The target is the calcium uniporter regulatory subunit MCUb.

Target sequence: QVLCVKLCESLKCYQAHLYSTVAPPDEVTVSYRHGLPLITLTLPSRNERCQFVVKPMLSTVGSFLQDVQNEDKGVKNAAIFTADGSEIATSTLMGFLLMNDFKLVINKITYDVQCP

Starting nanobody, numbered sequentially along the chain rather than by an antibody scheme: QVQLQESGGGLVQAGGSLRLSCAASGSISRIIAMGWYRQAPGKEREFVAAINSRGKTRYADSVKGRFTISRDNAKNTVYLQMNSLKPEDTAVYYCAVLYSGSRATNYWGQGTQVTVSS

Folding the sequences together gives this model.
């Protein structure tokens, strides 16, 4: 499940009462809502900040990366690495991935992701 | 290579307790997380609990407050203490590890049956 929020254009229309007109941070964050992990990132071609819900049962690295690519065709390459630089197999379960900090690489840009 | 041996499953009445164990052997220095998933008949396998090498734990909401995961680093063994068991906890419980070799990937045990009767 993906929830996306239009960032710059919608905020200009609504004044500043909900969101700033400043572009959102280009960070990848992990948060939890009712025990479910949420990964939040900005889709490069859509200029949208999206939360990806991680189903802890069966979500794999591969399924998460495919969800990101499905939401934005401008994502041409994506991979996940351990914090010390080992590439993580796409069959790896997200529930275990989220036990440690990791690196997300999208279109050759590396995001260091801290897991709470 | 990592090998996982689960034990401790069985039949218990609702409200009772069980303790599951999972011992890891082989190339254990590269294990960066250990934990438990479970699968009830007709349902998808679901996350139960995990612990990393520094002692950080996570639990599924359905088991918080009732289940406790712990690790004995000297024995490379993870335990799942299951208290206040309910019939909906009935499942095969699978130990799993995240192993960080040249690529990081999961290894799974064969599973142990837990049955909670009402």
């Amino acid at each position: 499940q993906v929830l996306c929020v239009k960032l710059c254009e919608s905020l200009k229309c609504y004044q500043a009462h909900l969101y700033s007109t400043v572009a959102p941070p280009d960070e990848v964050t992990v948060s939890y809502r009712h025990g479910l992990p949420l990964i939040t990132l900005t889709l490069p071609s859509r200029n949208e900040r999206c939360q990806f819900v991680v189903k802890p049962m069966l979500s794999t690295v591969g399924s998460f990366l495919q969800d990101v690519q499905n939401e934005d065709k401008g994502v041409k390459n994506a991979a996940i690495f351990t914090a010390d630089g080992s590439e993580i197999a796409t069959s790896t379960l997200m529930g275990f991935l989220l036990m440690n900090d990791f690196k997300l690489v999208i279109n050759k840009i590396t995001y260091d992701v801290q897991c709470p | 290579q990592v090998q996982l041996q689960e034990s401790g499953g069985g039949l218990v009445q609702a409200g009772g307790s069980l303790r599951l164990s999972c011992a890891a052997s082989g190339s254990i220095s590269r294990i960066i997380a250990m934990g438990w998933y479970r699968q009830a008949p007709g349902k998808e396998r679901e996350f139960v609990a995990a612990i990393n090498s520094r002692g950080k734990t996570r639990y599924a909401d359905s088991v918080k407050g009732r289940f406790t995961i712990s690790r004995d680093n000297a024995k490379n063994t993870v335990y799942l203490q299951m208290n206040s068991l309910k019939p909906e906890d009935t499942a095969v419980y699978y130990c799993a590890v995240l192993y960080s070799g040249s690529r990081a990937t999961n290894y799974w045990g064969q599973g142990t049956q837990v049955t909670v009767s009402s």

All structures and effects described here come from a prediction model, and real binding may differ.

## Tyrosine at 58, lysine at 98

What happens to the starting nanobody, our first template, with tyrosine in place of Arg58 and lysine in place of Leu98? Arg58, in CDR2, hydrogen-bonds to the target's Tyr32 and rests against its Met99, while Leu98, in CDR3, leans on the target's Phe96.

The pair is predicted to be strongly deleterious, leaving no reliable binding pose. Putting a charge beside a phenyl ring could be costly, as could losing arginine's long reach.

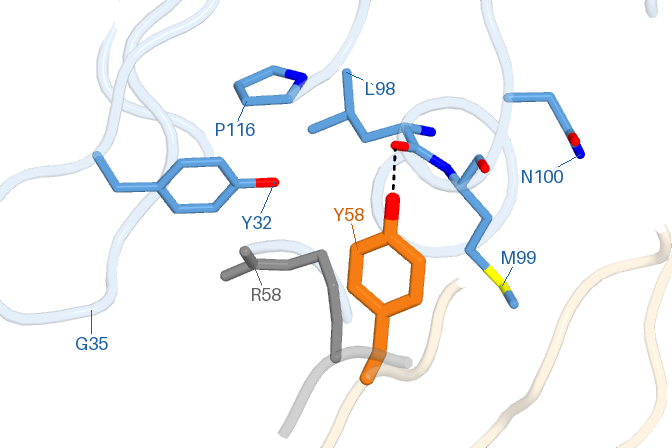
Tyrosine in place of Arg58 near target Tyr32 and Met99, with old side chains gray, new ones orange and target residues blue. Each close-up shows one of several predicted models, with close polar atoms joined by dashes; some don't hold up in repeat predictions, and the text doesn't count them.

## Trimming CDR3

Can CDR3 take alanine in place of Val97 and glycine in place of Ala104? Val97 only grazes target Phe96. Ala104 sits against target Ile88, and its backbone hydrogen-bonds with Glu87, Ala89 and Thr92.

These edits are predicted to be highly deleterious, and the complex becomes uncertain. Glycine can form the same backbone bonds, but its flexibility may loosen that pairing.

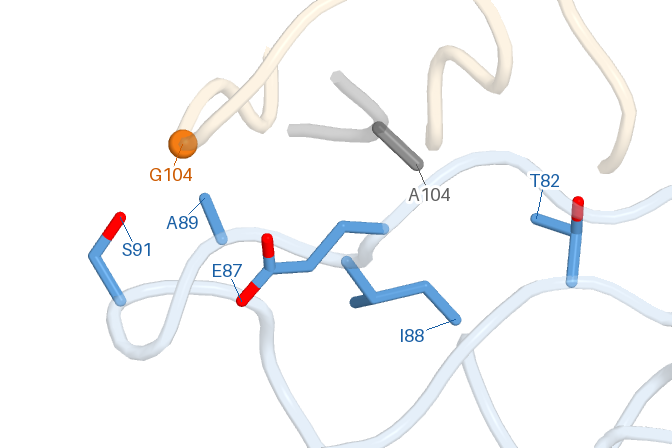
Glycine in place of Ala104, overlaid on the template's pose beside target Glu87, Ile88 and Ala89.

## Glutamine at 98, methionine at 103

How about glutamine in place of Leu98 and methionine in place of Arg103? The leucine contacts target Phe96, and the arginine lies on target Ala89 and forms a salt bridge with Glu87.

The change is predicted to be deleterious. Both new side chains merely brush the target, and binder Ala104 loses several contacts. Methionine cannot form the salt bridge, and polar glutamine probably suits Phe96 poorly.

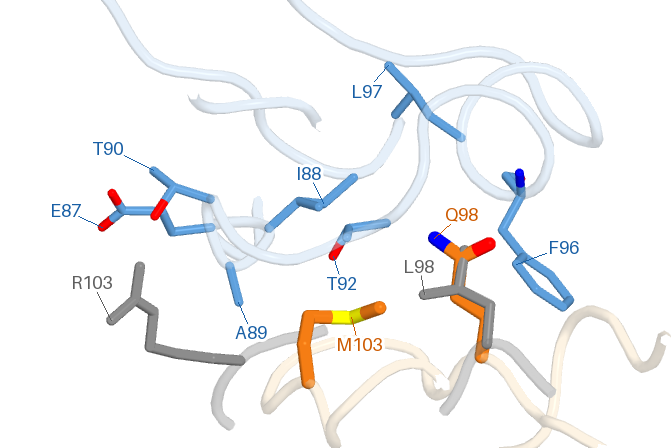
Glutamine in place of Leu98 and methionine in place of Arg103, near target Phe96, Glu87 and Ala89.

## Isoleucine at 58, phenylalanine at 98

What does isoleucine in place of Arg58 do alongside phenylalanine in place of Leu98? The originals touch the target at Tyr32 and Met99, and at Phe96, respectively.

A deleterious effect is predicted. Phe98 spreads across target Ile88, Thr92 and Phe96, but Ile58 keeps only Met99, and hydrogen bonds disappear at binder Ile32, Lys56 and Ala104. The added hydrophobic contact may not repay the polar losses.

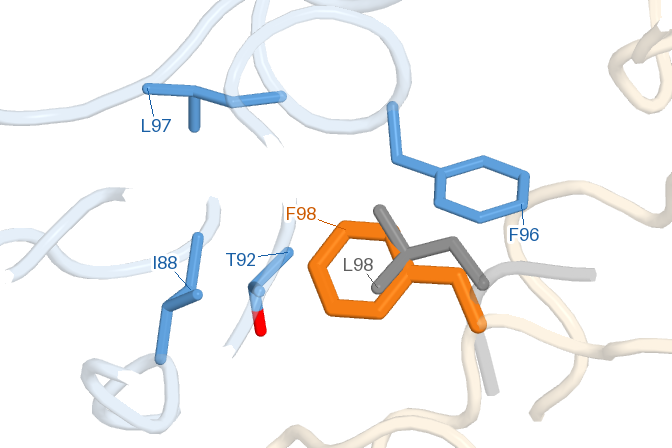
Phenylalanine in place of Leu98 beside target Ile88, Thr92 and Phe96.

## Alanine at 98, proline at 106

How does the template respond to alanine in place of Leu98 and proline in place of Asn106? Leu98 meets target Phe96, while Asn106 rests on target Leu93 and hydrogen-bonds to its backbone.

This design is predicted to be strongly deleterious. Ala98 still reaches Phe96, but Pro106 only skims target Ser91, and binder Ala104 loses its backbone pairing with Glu87 and Ala89. Proline's rigid ring may distort CDR3.

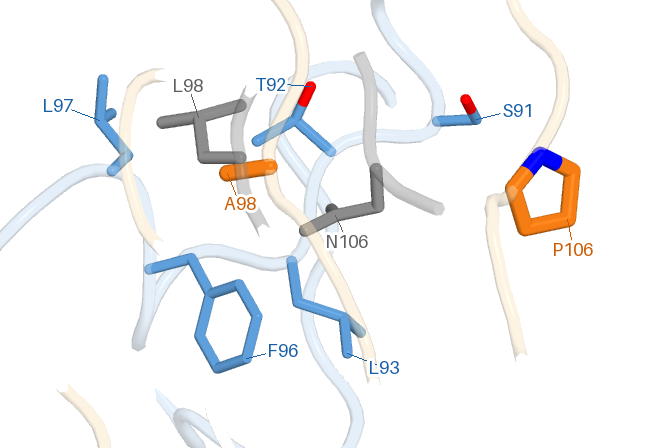
Alanine in place of Leu98 and proline in place of Asn106, near target Ser91, Leu93 and Phe96.

## Edits across the three loops

What if we combine valine in place of Ile32, methionine in place of Ala50, tyrosine in place of Asn52 and lysine in place of Arg103? On the target, Ile32's backbone bonds to Asn100, Ala50 touches Met99, Asn52 hydrogen-bonds to both, and Arg103 pairs with Glu87.

The combination is predicted to be severely deleterious, with no trustworthy pose. Larger side chains at 50 and 52 may crowd the target's Met99, though no single edit can be blamed.

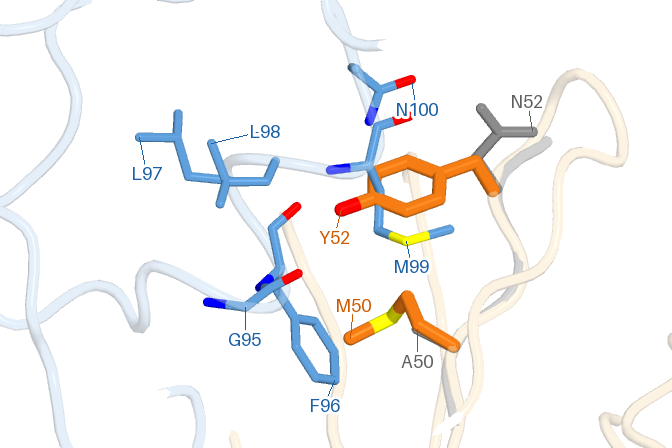
Tyrosine in place of Asn52 and methionine in place of Ala50, overlaid on the template's pose near target Met99 and Asn100.

## Shorter side chains and an aspartate

Is there room for asparagine in place of Arg58, alanine in place of Leu98, serine in place of Arg103 and aspartate in place of Asn106? The originals engage target Tyr32, Phe96, Glu87 and Leu93, respectively.

Together they are predicted to be strongly deleterious, and the nanobody finds no settled position. The shorter side chains probably give up too many contacts at once.

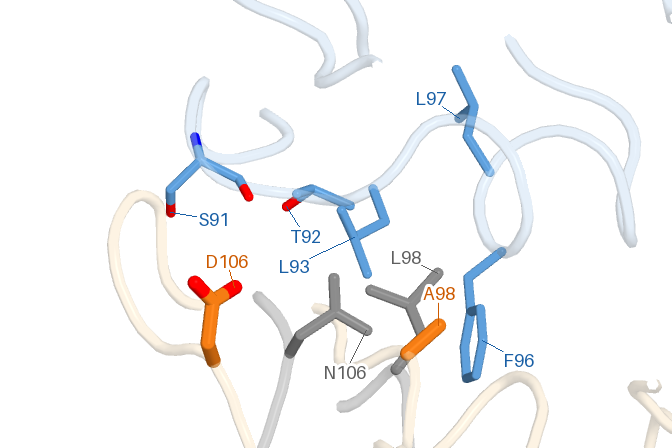
Aspartate in place of Asn106 and alanine in place of Leu98, overlaid on the template's pose near target Leu93 and Phe96.

## Glutamine at 105, glutamate at 106

What follows from glutamine in place of Thr105 and glutamate in place of Asn106? Thr105 lightly touches target Ala89, Ser91 and Thr92, and Asn106 bonds to the backbone of target Leu93.

The pair is predicted to be beneficial and becomes the template. Gln105 stays peripheral, while Glu106 keeps the Leu93 bond and lies against Thr92 and Phe96. Binder Ala33 also reaches Phe96 and Ser100 bonds to target Ser86, although Ala104 loses its bond to Thr92. Glutamate's extra length may help, but the edits are not tested separately.

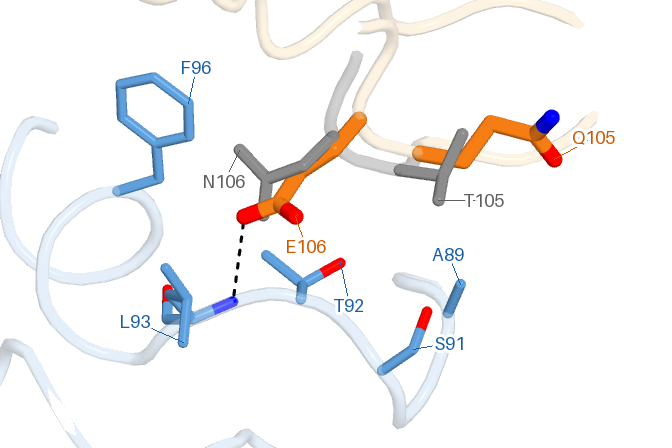
Glutamate in place of Asn106 and glutamine in place of Thr105, beside target Thr92, Leu93 and Phe96.

## Aspartate at 35, leucine at 56

How do aspartate in place of Gly35 and leucine in place of Lys56 fare? Gly35, in CDR1, grazes target Phe96, and Lys56, in CDR2, hydrogen-bonds to the backbone of target Pro116.

They are predicted to be deleterious. Asp35 presses on Phe96, Leu56 cannot make lysine's bond, and binder Arg58 loses its bond to Tyr32. A carboxylate against a hydrophobic ring is a plausible additional cost.

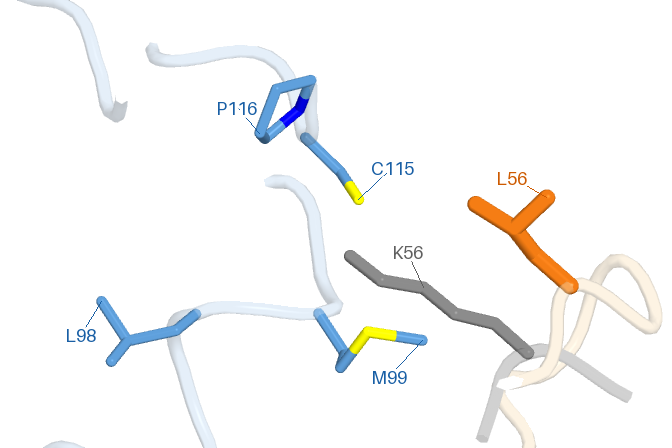
Leucine in place of Lys56 near target Met99, Cys115 and Pro116.

## Redistributing bulk

What comes of leucine in place of Ala33, glycine in place of Ala50, glycine in place of Glu106 and phenylalanine in place of Tyr107? Both alanines touch target Met99, and Ala33 also meets Phe96. Glu106 contacts target Thr92, Leu93 and Phe96, while Tyr107 has no lasting contact.

The predicted effect is beneficial, so all four edits enter the template. The nanobody shifts: Leu33 lies on Met99 and Asn100, while both glycines and Phe107 touch the target only lightly. Framework Tyr37 leaves target Leu93 and Phe96 for Met57 and a hydrogen bond to the Gly95 backbone. The glycines may make room for this new seating.

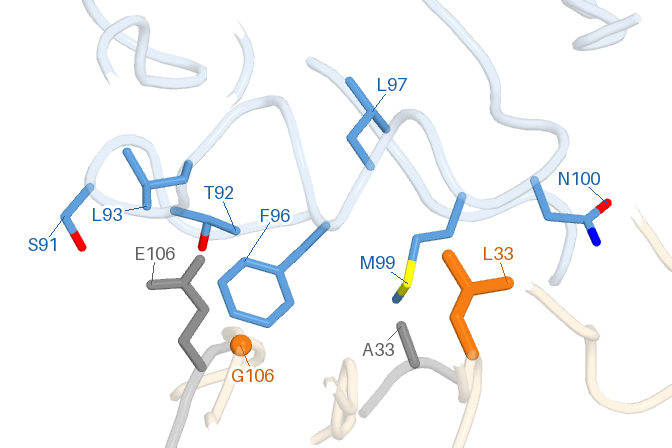
Leucine in place of Ala33 and glycine in place of Glu106, near target Thr92, Phe96, Met99 and Asn100.

## Aromatics in CDR3

What about phenylalanine in place of Val97 and tyrosine in place of Ser100? The originals just brush target Phe96 and Ser86, respectively.

The prediction is strongly deleterious. Tyr100 now rests on Ser86, but Phe97 adds little, and binder Leu33 and Lys56 lose contacts with target Met99, Asn100 and Asp101. The rings may disturb the loops' fit on that stretch.

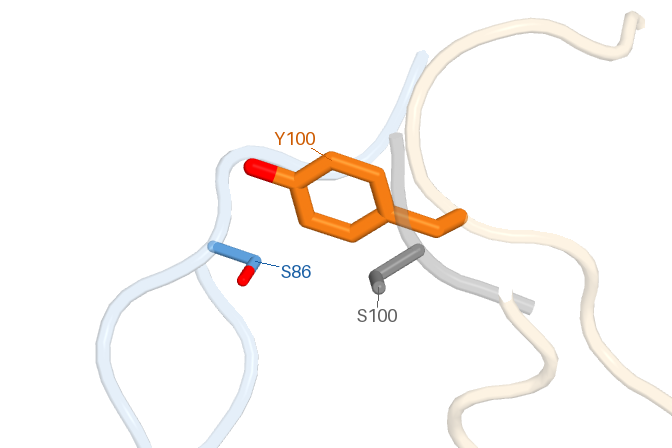
Tyrosine in place of Ser100 beside target Ser86.

## Alanine at 50, isoleucine at 57

Does CDR2 accept alanine in place of Gly50 and isoleucine in place of Thr57? Both originals skim target Asn100, and Gly50 also skims Met99.

These edits are predicted to be deleterious. Ala50 regains its contact with Met99, Ile57 makes no consistent contact, and binder Trp108 picks up target Leu93. The contacts offer no clear explanation.

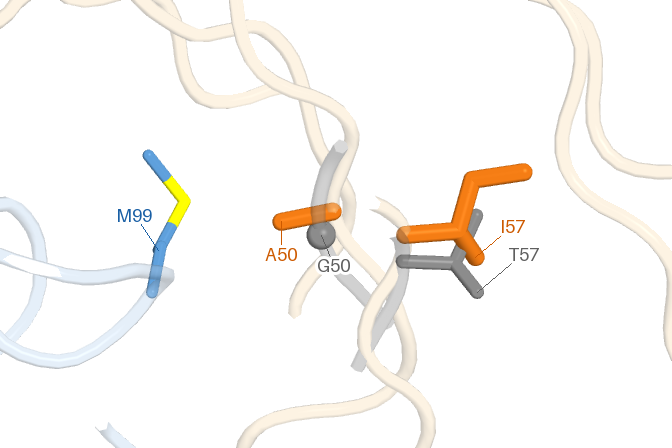
Alanine in place of Gly50 and isoleucine in place of Thr57, with target Met99.

## Leucine at 50, proline at 106

What happens with leucine in place of Gly50 and proline in place of Gly106? The first glycine sits lightly by target Met99 and Asn100, the second by Thr92 and Phe96.

This pair is predicted to be highly deleterious. Leu50 meets Met99 and Pro106 meets Thr92 and Phe96, but the nanobody moves, and its Tyr37 loses the bond to Gly95. Filling these spaces may push it out of its preferred position.

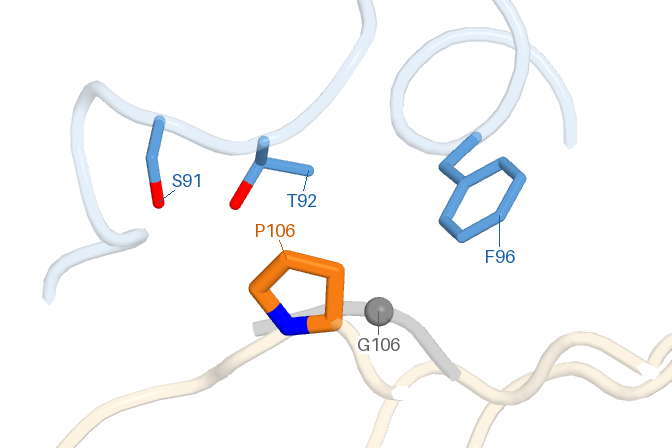
Proline in place of Gly106 beside target Ser91, Thr92 and Phe96.

## Larger residues along CDR2

Can CDR2 carry leucine in place of Gly50, tyrosine in place of Ile51, threonine in place of Ser53 and arginine in place of Thr57? Ser53 hydrogen-bonds to target Asp84, and the others graze target Asn100, with Gly50 also near Met99.

The set is predicted to be strongly deleterious, and no dependable complex emerges. Crowding near Met99 and Asn100 is a possible cause.

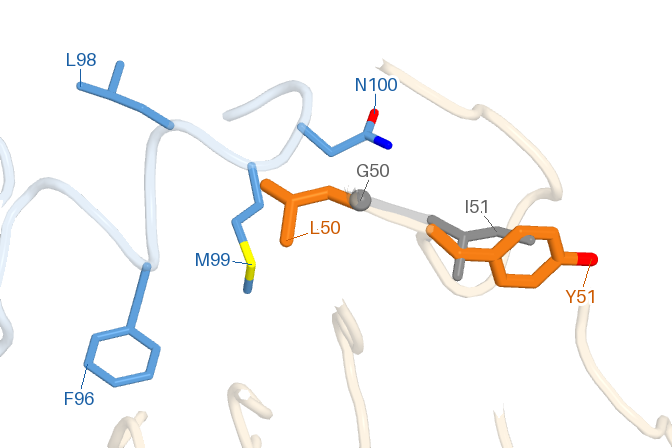
Leucine in place of Gly50 and tyrosine in place of Ile51, overlaid on the template's pose near target Met99 and Asn100.

## Valine at 98, glycine at 100

What do valine in place of Leu98 and glycine in place of Ser100 bring? Leu98 now only brushes target Thr82, Ile88, Thr92 and Phe96, and Ser100 is in faint contact with target Ser86.

The edits are predicted to be beneficial, and the template takes both. Val98 sits firmly against Phe96, Gly100 makes no stable contact, and binder Leu33 lets go of Met99. Compact valine may fit the shifted interface better, or glycine may relax the loop.

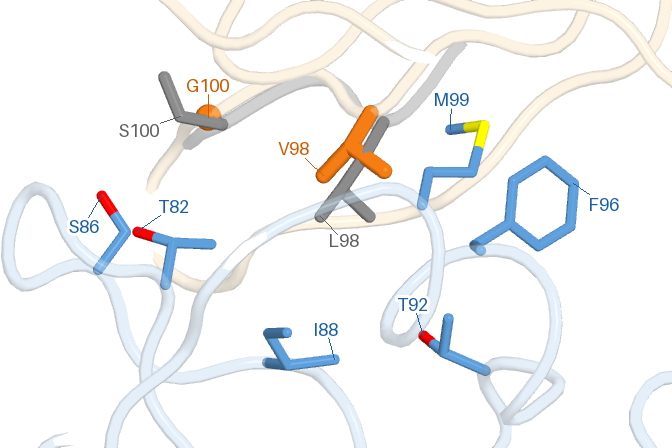
Valine in place of Leu98 and glycine in place of Ser100, near target Ser86, Ile88 and Phe96.

## Positions 50, 58, 103 and 107

How does this template handle alanine in place of Gly50, asparagine in place of Arg58, serine in place of Arg103 and tyrosine in place of Phe107? Arg58 now bonds to target Tyr32 and the backbones of target Leu98 and Pro116, and Arg103 pairs with Glu87. Gly50 and Phe107 lightly touch target Met99 and Phe96, respectively.

A strongly deleterious effect is predicted, with no convincing pose. Losing both arginines is the likeliest reason, since the shorter replacements are unlikely to reach the same partners.

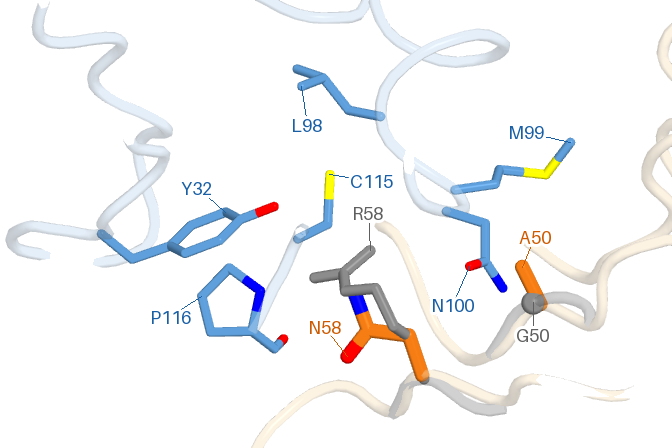
Asparagine in place of Arg58 and alanine in place of Gly50, overlaid on the template's pose near target Tyr32, Met99 and Pro116.

## Methionine at 35, glutamate at 58

What about methionine in place of Gly35 with glutamate in place of Arg58? Gly35 grazes target Met99, while Arg58 bonds to target Tyr32, Leu98 and Pro116 and lies along Cys115.

The design is predicted to be severely deleterious, and its placement is unresolved. Glutamate cannot donate hydrogen bonds to backbone carbonyls as arginine can, and methionine may lack room.

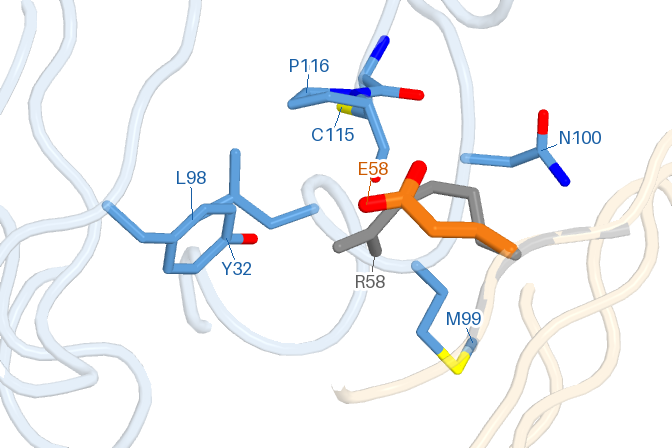
Glutamate in place of Arg58, overlaid on the template's pose near target Tyr32, Leu98 and Pro116.

## Aspartate and branched side chains

What results from aspartate in place of Gly35, threonine in place of Ile51, valine in place of Ser53 and isoleucine in place of Gly106? The originals make only slight contact with target Met99, Asn100, Asp84 and the Thr92–Phe96 patch, respectively.

These edits are predicted to be strongly deleterious, yielding no credible pose. Replacing the glycines may add charge and bulk where the surfaces lie close.

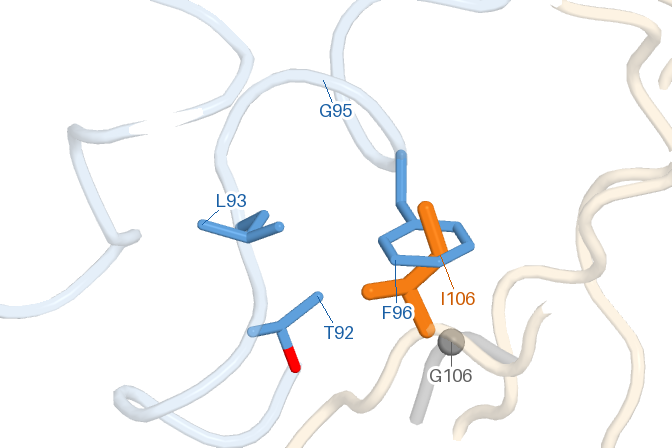
Isoleucine in place of Gly106, overlaid on the template's pose near target Thr92 and Phe96.

## What the predictions favor

The best design is the template carrying Leu33, Gly50, Val98, Gly100, Gln105, Gly106 and Phe107. It is predicted to be a large improvement on the start, with a confidently modelled interface.

Final sequence: QVQLQESGGGLVQAGGSLRLSCAASGSISRIILMGWYRQAPGKEREFVAGINSRGKTRYADSVKGRFTISRDNAKNTVYLQMNSLKPEDTAVYYCAVVYGGSRAQGFWGQGTQVTVSS

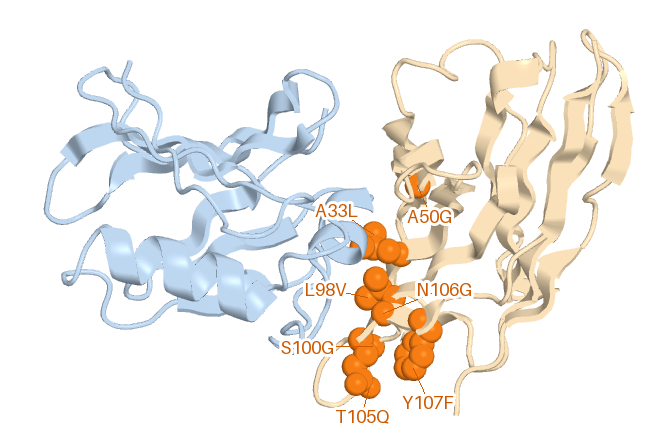
The final complex, with the target pale blue, the binder pale orange and side chains that differ from the start as orange spheres.

The predictions favor hydrophobic cover for the target's Met57, Phe96 and Met99, supplied by binder Tyr37, Phe47, Ala96, Val98 and Trp108. Polar contacts surround this core. Binder Arg58 reaches target Tyr32 and nearby backbone, Asn52 bonds to Asn100, and Lys56 and Arg103 form salt bridges with Asp101 and Glu87. Binder Ala104 pairs its backbone with target Glu87 and Ala89.

Because the edits come in groups, lessons about single positions remain inferences. The predictions favor keeping both arginines, a compact hydrophobic residue at 98 and, in the final pose, glycine at 35, 50 and 106. They disfavor charge at 35 or 98, proline at 106, and added bulk in CDR2 or at 97 and 100, even when it creates new contacts.